# Substitutions in a minibinder against bacterial thioredoxin

Target, bacterial thioredoxin: MKNIPLVDDHKNILTLTDKNFSHQTKNKLVLVDFWAEWCAPCRMMAPVLNDVASELSGNSFVGKVNIEQFDALAKTYKVRSIPTLILFKNGKEINRFVGVKNKDFLLREISKA

Starting binder: SEKEFKKLLKKIVKEYEKKYNVSFNFKYLREIIEKYKNGEKKEARKLIKEYLDEFNEGLEYIQ

All structures and outcomes here come from computed predictions, not from measurement.

## 1. Tyr51Arg and Ile62Asp

Binder Tyr51, in helix 3, rests against target Arg80, while binder loop residue Ile62 has no regular partner. With Tyr51Arg and Ile62Asp, predicted association deteriorates sharply, and no reliable pose emerges. The new arginine may repel target Arg80. The starting binder remains the working design.

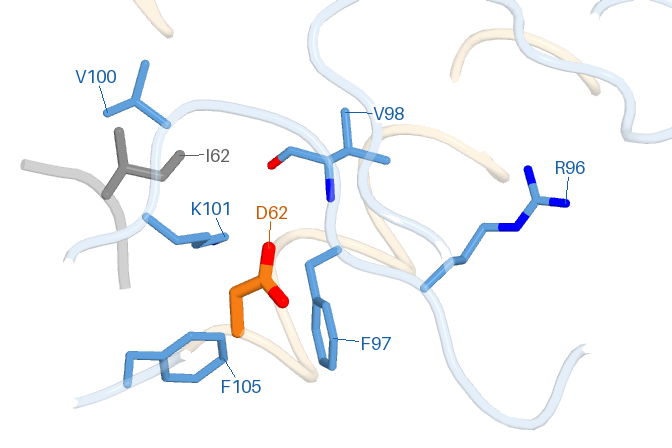
Ile62Asp overlaid on the earlier pose, with the old side chain gray, the new one orange and target residues, including Arg96, Val98 and Lys101, blue. Only one of the repeated predictions is pictured each time, with dashes for its possible hydrogen bonds; only those that persist from model to model count as bonds in the text.

## 2. Tyr61Phe and Gln63Lys

Tyr61 and Gln63 sit in the binder's tail, neither in steady contact with the target. Computed against the working design, Tyr61Phe with Gln63Lys is negative for binding. The binder's placement becomes uncertain, which the earlier contacts do not explain, and both substitutions are dropped.

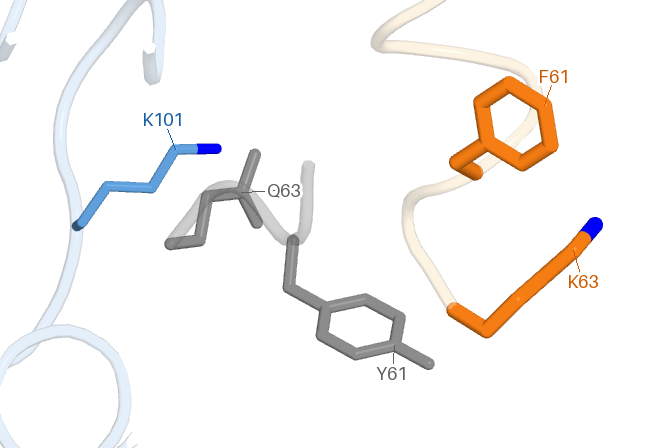
Tyr61Phe and Gln63Lys overlaid on the earlier pose, with target Lys101.

## 3. Asn25Tyr and Phe26Lys

Binder loop residue Asn25 hydrogen-bonds to the backbone of target Val79 and Arg80, and binder Phe26, in helix 2, lies against target Trp38 and Glu68. The prediction places Asn25Tyr with Phe26Lys below the working design, without a dependable pose. Losing either the asparagine amide or the phenyl ring could be responsible.

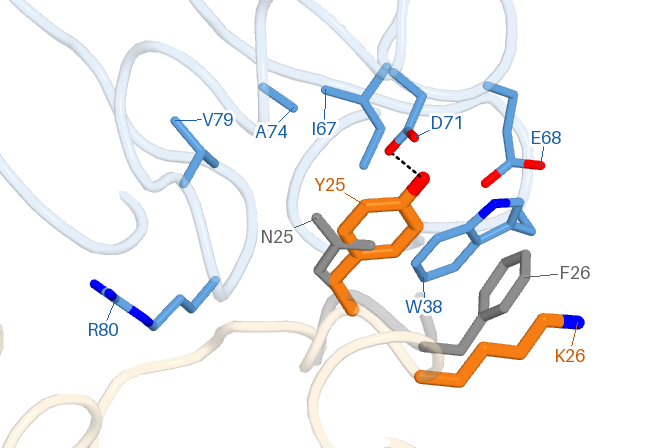
Asn25Tyr and Phe26Lys with target Trp38, Glu68, Val79 and Arg80.

## 4. Ser23Ile and Phe26Pro

Binder loop residue Ser23 touches target Trp38 and Cys39 and shares a backbone hydrogen bond with target Ile82. Binder Phe26 meets target Trp38 and Glu68. The predicted effect of Ser23Ile with Phe26Pro is to strengthen binding, and both enter the working design.

Ile23 keeps the serine's contacts and adds target Pro41, while Pro26 only grazes target Trp38. Binder Asn21 and Val22 gain contact with target Pro41 and Ile82, respectively. Extra nonpolar packing may help, or proline may stiffen the junction between loop and helix.

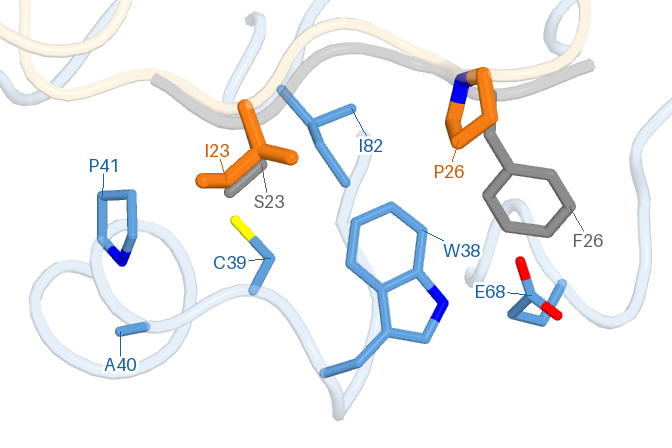
Ser23Ile and Phe26Pro with target Trp38, Cys39, Pro41 and Ile82.

## 5. Asn21Asp and Ile23Val

In the binder loop, Asn21 touches target Pro41 and Val100, and Ile23 covers target Trp38, Cys39 and Pro41. With Asn21Asp and Ile23Val, modelled association seems to hold. Asp21 only skims the surface, but Val23 preserves the isoleucine's contacts, suggesting that one carbon fewer matters little. The working design is unchanged.

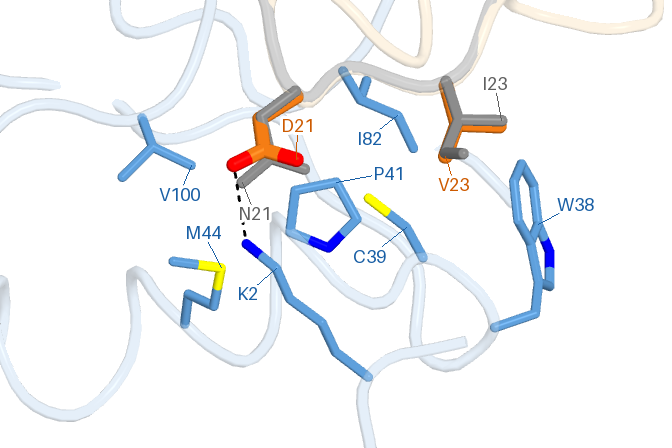
Asn21Asp and Ile23Val with target Trp38, Pro41 and Val100.

## 6. Glu50Val and Tyr51Glu

From binder helix 3, Glu50 forms a salt bridge with target Arg80, and Tyr51 leans on the same arginine. The computed outcome of Glu50Val with Tyr51Glu is negative for binding. Val50 scarcely reaches target Arg80, Glu51 takes up a bridge to it, and binder Glu54 loses its bridge to target Arg96. Moving the acid apparently fails to reproduce the original arrangement.

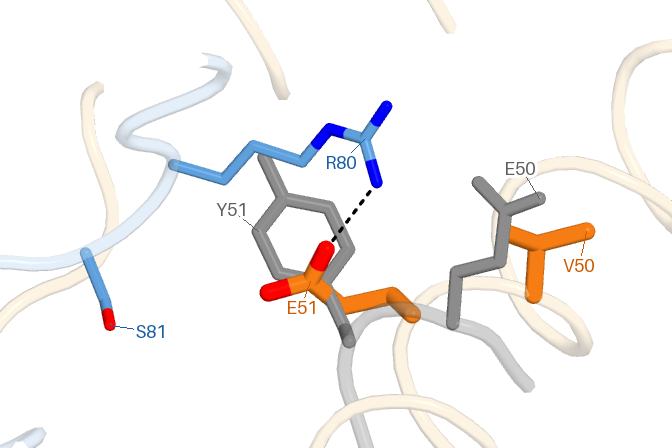
Glu50Val and Tyr51Glu with target Arg80 and Ser81.

## 7. Ile23Lys and Tyr51Trp

Binder Ile23 lies over target Trp38, Cys39 and Pro41, and binder Tyr51 contacts target Arg80. Modelling places Ile23Lys with Tyr51Trp above the working design, so both are carried forward.

Lys23 retains the same partners. Trp51 stays on target Arg80 and adds packing and a hydrogen bond with target Ser81, while binder Phe24 also settles against that arginine. The indole's broader face and NH donor offer a plausible reason, although neither substitution is tested alone.

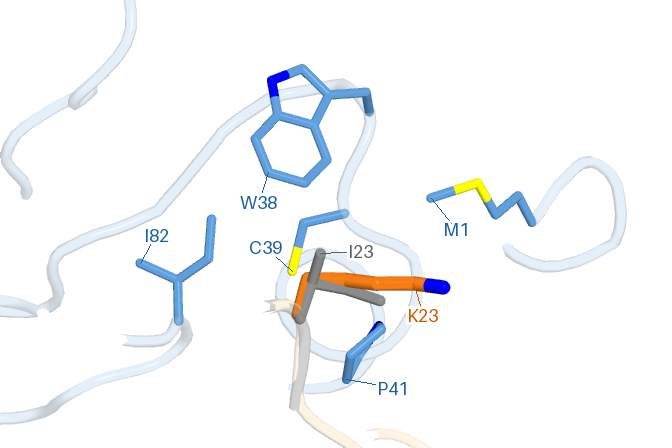
Ile23Lys with target Trp38, Cys39 and Pro41.

## 8. Lys23His and Tyr28His

Binder Lys23 touches target Trp38, Cys39 and Pro41, and binder Tyr28, in helix 2, lies along target Lys78, Val79 and Arg80. Lys23His with Tyr28His is expected to weaken binding. His23 keeps the lysine's contacts, but His28 retains only target Arg80, so reduced coverage by the smaller ring may be the cost.

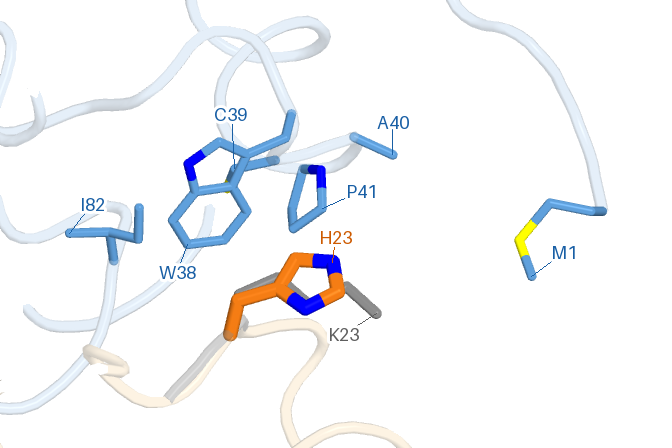
Lys23His with target Trp38, Cys39 and Pro41.

## 9. Val22Trp and Asn25Leu

In the binder loop, Val22 rests on target Ser81, and Asn25 bonds to the target backbone at Val79 and Arg80. With Val22Trp and Asn25Leu, predicted association falls steeply, leaving no trustworthy pose. Tryptophan may be too bulky here, and leucine cannot make side-chain hydrogen bonds.

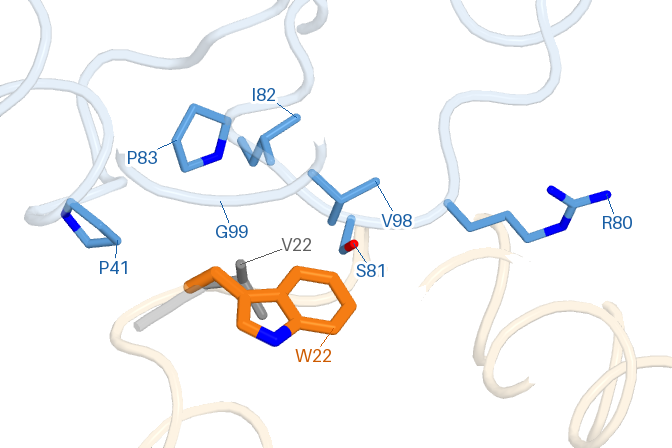
Val22Trp overlaid on the earlier pose, with target Pro41, Ser81 and Pro83.

## 10. Lys23Glu and Tyr28Phe

Binder Lys23 sits on the patch around target Trp38, and binder Tyr28 spans target Lys78 to Arg80. Computed against the working design, Lys23Glu with Tyr28Phe is unfavorable for binding. Glu23 holds the same contacts, but Phe28 touches only target Arg80, and binder Phe24 leaves that arginine. The missing hydroxyl or the reversed charge could account for this.

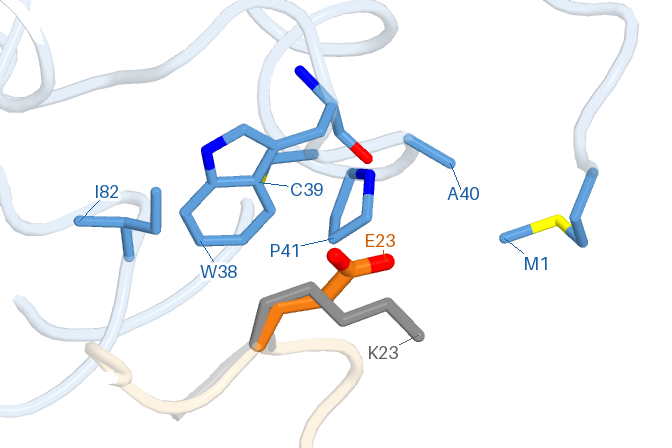
Lys23Glu with target Trp38, Pro41 and Ile82.

## 11. Asn25Tyr and Trp51Asp

Binder Asn25 bonds to target Val79 and Arg80, while binder Trp51 covers target Arg80 and Ser81. The prediction puts Asn25Tyr with Trp51Asp far below the working design.

The binder shifts. Tyr25 meets target Ile67 and Asp71 but gives up the Val79 bond, and Asp51 bridges to target Arg80 but loses Ser81. Binder Lys27 loses packing on target Asp71, and binder Glu54 parts from target Arg80. The new salt bridge probably cannot repay these losses.

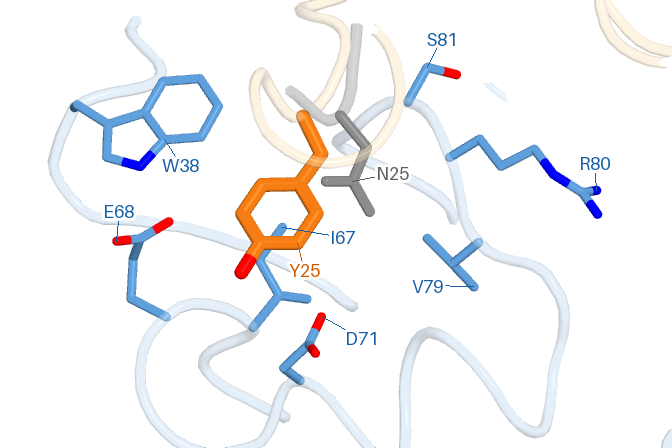
Asn25Tyr with target Ile67, Asp71, Val79 and Arg80.

## 12. Lys23Ser and Phe24Arg

In the binder loop, Lys23 contacts target Trp38, Cys39 and Pro41, and Phe24 leans on target Arg80. The modelled effect of Lys23Ser with Phe24Arg is to strengthen binding, and both join the working design.

Ser23 gives up only target Pro41, Arg24 merely brushes the surface, and binder Tyr28 gains a hydrogen bond to target Arg80. That bond may contribute, but the substituted residues' own contacts do not explain the gain.

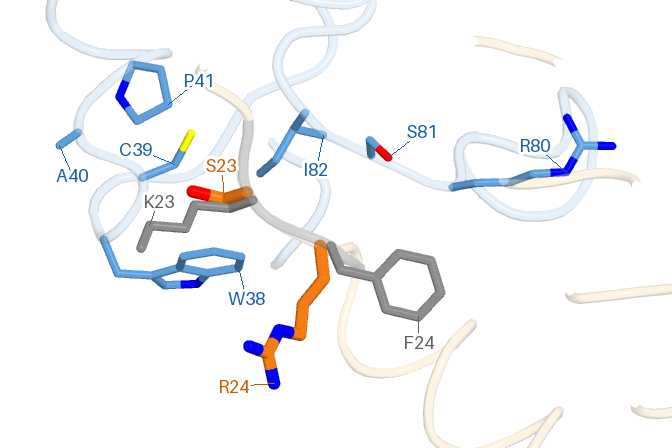
Lys23Ser and Phe24Arg with target Trp38, Arg80, Ser81 and Ile82.

## 13. Val22Ala and Lys27Tyr

Binder Val22 touches target Ser81, and binder Lys27, in helix 2, forms a salt bridge with target Asp71. With Val22Ala and Lys27Tyr, computed association deteriorates greatly. Ala22 makes only glancing contacts. Tyr27 hydrogen-bonds to target Glu68 and still touches Asp71, without the charge pairing. Thinner loop packing and the lost bridge are both plausible causes.

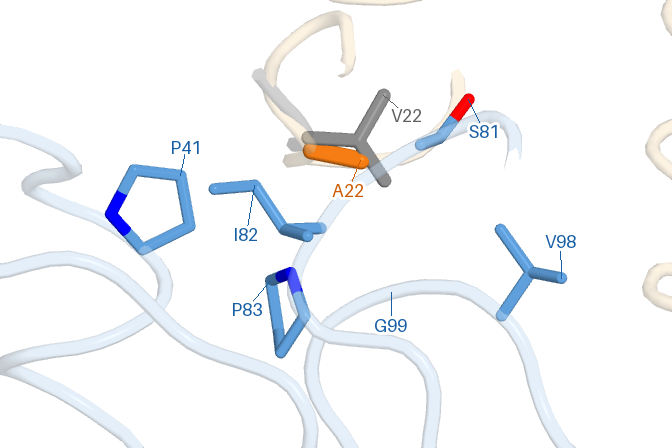
Val22Ala with target Ser81, Ile82 and Pro83.

## 14. Asn21Ile and Pro26Trp

Binder Asn21 now just skims the target around Pro41 and Val100, and binder Pro26 rests on target Trp38. The computed outcome of Asn21Ile with Pro26Trp is strongly negative for binding, with no well-defined pose. Replacing proline with a bulky residue may loosen or crowd the start of helix 2, though Ile21 could also contribute.

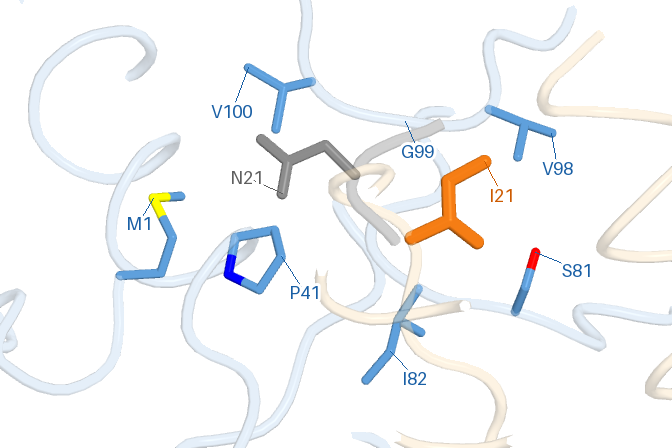
Asn21Ile with target Met1, Pro41 and Val100.

## 15. Asn21Asp and Glu50Ser

Binder Asn21 lies loosely near target Pro41, while binder Glu50 pairs with target Arg80. Modelling ranks Asn21Asp with Glu50Ser far below the working design. Asp21 stays peripheral, Ser50 replaces the salt bridge with a hydrogen bond, and binder Glu54 loses packing on target Arg80. Since Asn21Asp appears tolerated in candidate 5, the lost charge at position 50 is the likelier cause.

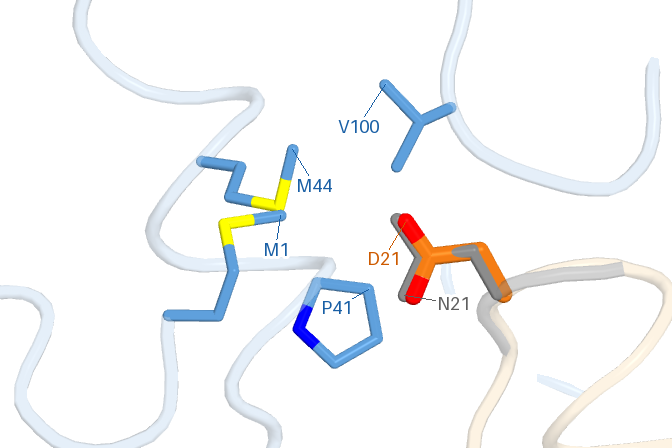
Asn21Asp with target Met1, Pro41, Met44 and Val100.

## 16. Val22Ala and Glu54Pro

Binder Val22 contacts target Ser81. Binder Glu54, in helix 3, bridges target Arg80 and Arg96 and touches target Val98. Val22Ala with Glu54Pro is predicted to weaken binding severely, and the pose is unresolved. Proline removes the acid and probably distorts the helix, while Ala22 may add a cost of its own.

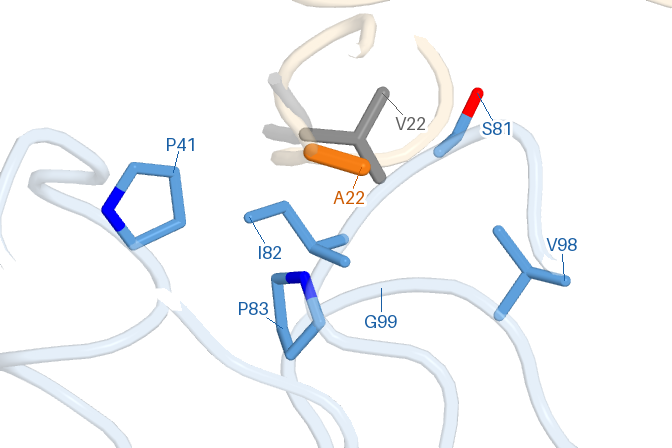
Val22Ala with target Pro41, Ser81 and Val98.

## 17. Lys27Arg and Tyr28Trp

Binder Lys27 pairs with target Asp71, and binder Tyr28 hydrogen-bonds to target Arg80. With Lys27Arg and Tyr28Trp, predicted association declines. Arg27 keeps the salt bridge and also reaches target Lys75, while Trp28 touches target Arg80 without bonding to it. The lost hydrogen bond, or the meeting of two positive side chains, may be responsible.

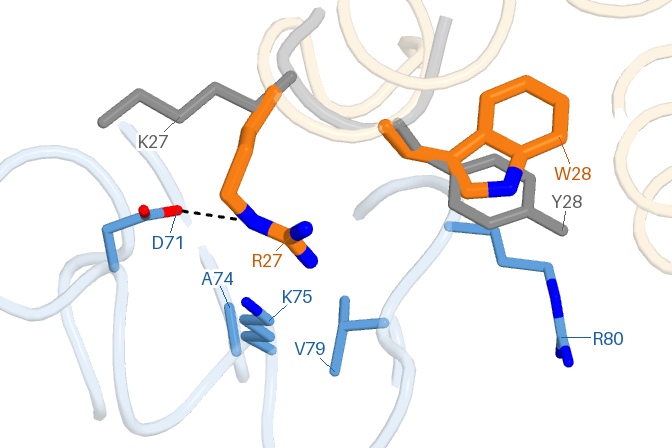
Lys27Arg and Tyr28Trp with target Asp71, Lys75 and Arg80.

## 18. Ser23Met and Trp51Glu

Binder Ser23 touches target Trp38 and Cys39, and binder Trp51 engages target Arg80 and Ser81. Computed against the working design, Ser23Met with Trp51Glu is heavily negative for binding. Met23 adds target Pro41, but Glu51 finds no lasting partner. Binder Tyr28 loses its bond to target Arg80, and binder Glu54 loses target Arg96 and Val98, suggesting that the indole supports neighboring contacts.

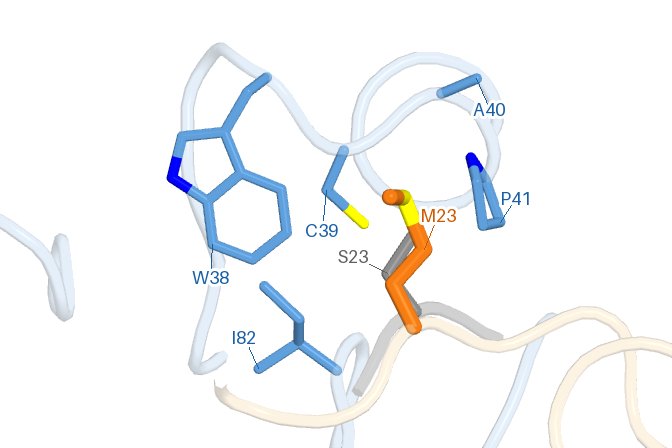
Ser23Met with target Trp38, Cys39 and Pro41.

## 19. Lys27Thr and Phe55Ser

Binder Lys27 bridges to target Asp71, and binder Phe55, in helix 3, rests on target Val98. The prediction places Lys27Thr with Phe55Ser far below the working design, with no credible pose. These short polar side chains presumably replace neither the charge pair nor the hydrophobic contact.

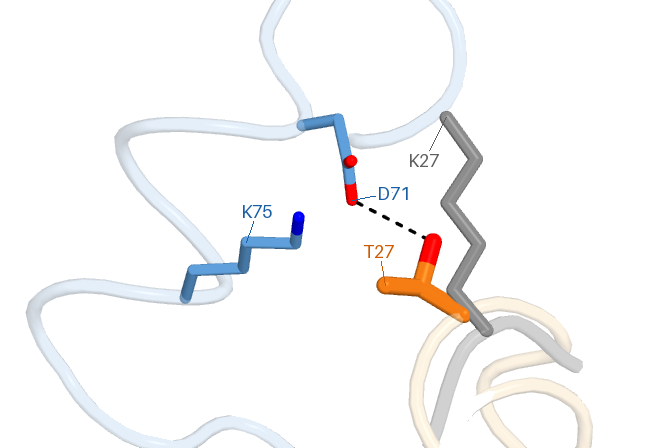
Lys27Thr with target Asp71 and Lys75.

## The final design

Candidate 12 is the best overall, with predicted binding far better than the starting binder's. It carries Phe24Arg, Phe26Pro and Tyr51Trp, and position 23 is back to serine.

Final binder: SEKEFKKLLKKIVKEYEKKYNVSRNPKYLREIIEKYKNGEKKEARKLIKEWLDEFNEGLEYIQ

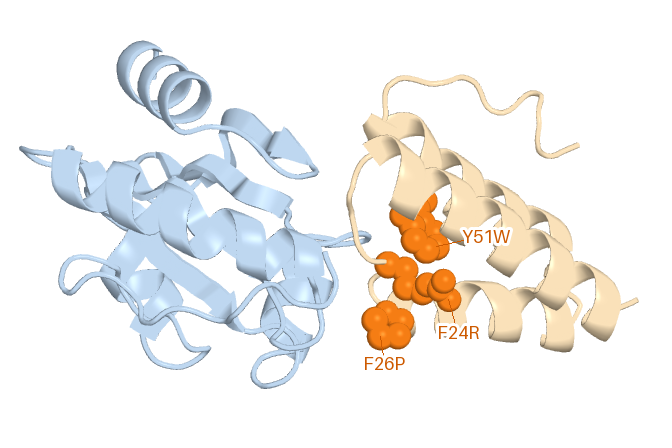
The final complex, with the target pale blue, the binder pale orange and side chains that differ from the start as orange spheres.

## What the predictions favor

Because substitutions come in pairs, preferences at single positions are inferences. The predictions favor surrounding target Arg80 with acids at binder positions 50 and 54 and aromatic rings at 28 and 51, preferably the hydrogen-bonding Tyr28 and Trp51. On either side, binder Lys27 pairs with target Asp71, and binder Phe55 covers target Val98.

Along the binder loop, they favor valine at 22, asparagine at 25 and proline just beyond it at 26, with backbone hydrogen bonds to target Ile82 and Arg80. Binder position 23 keeps its backbone bond with every side chain tried, and serine suffices. Positions 21 and 24 end up making little direct contact.

The predictions argue against charged replacements for the ring at binder position 51, removing the charges at 27, 50 or 54, resizing Val22, and giving up the amide of Asn25, the phenol of Tyr28 or the hydrophobic bulk of Phe55.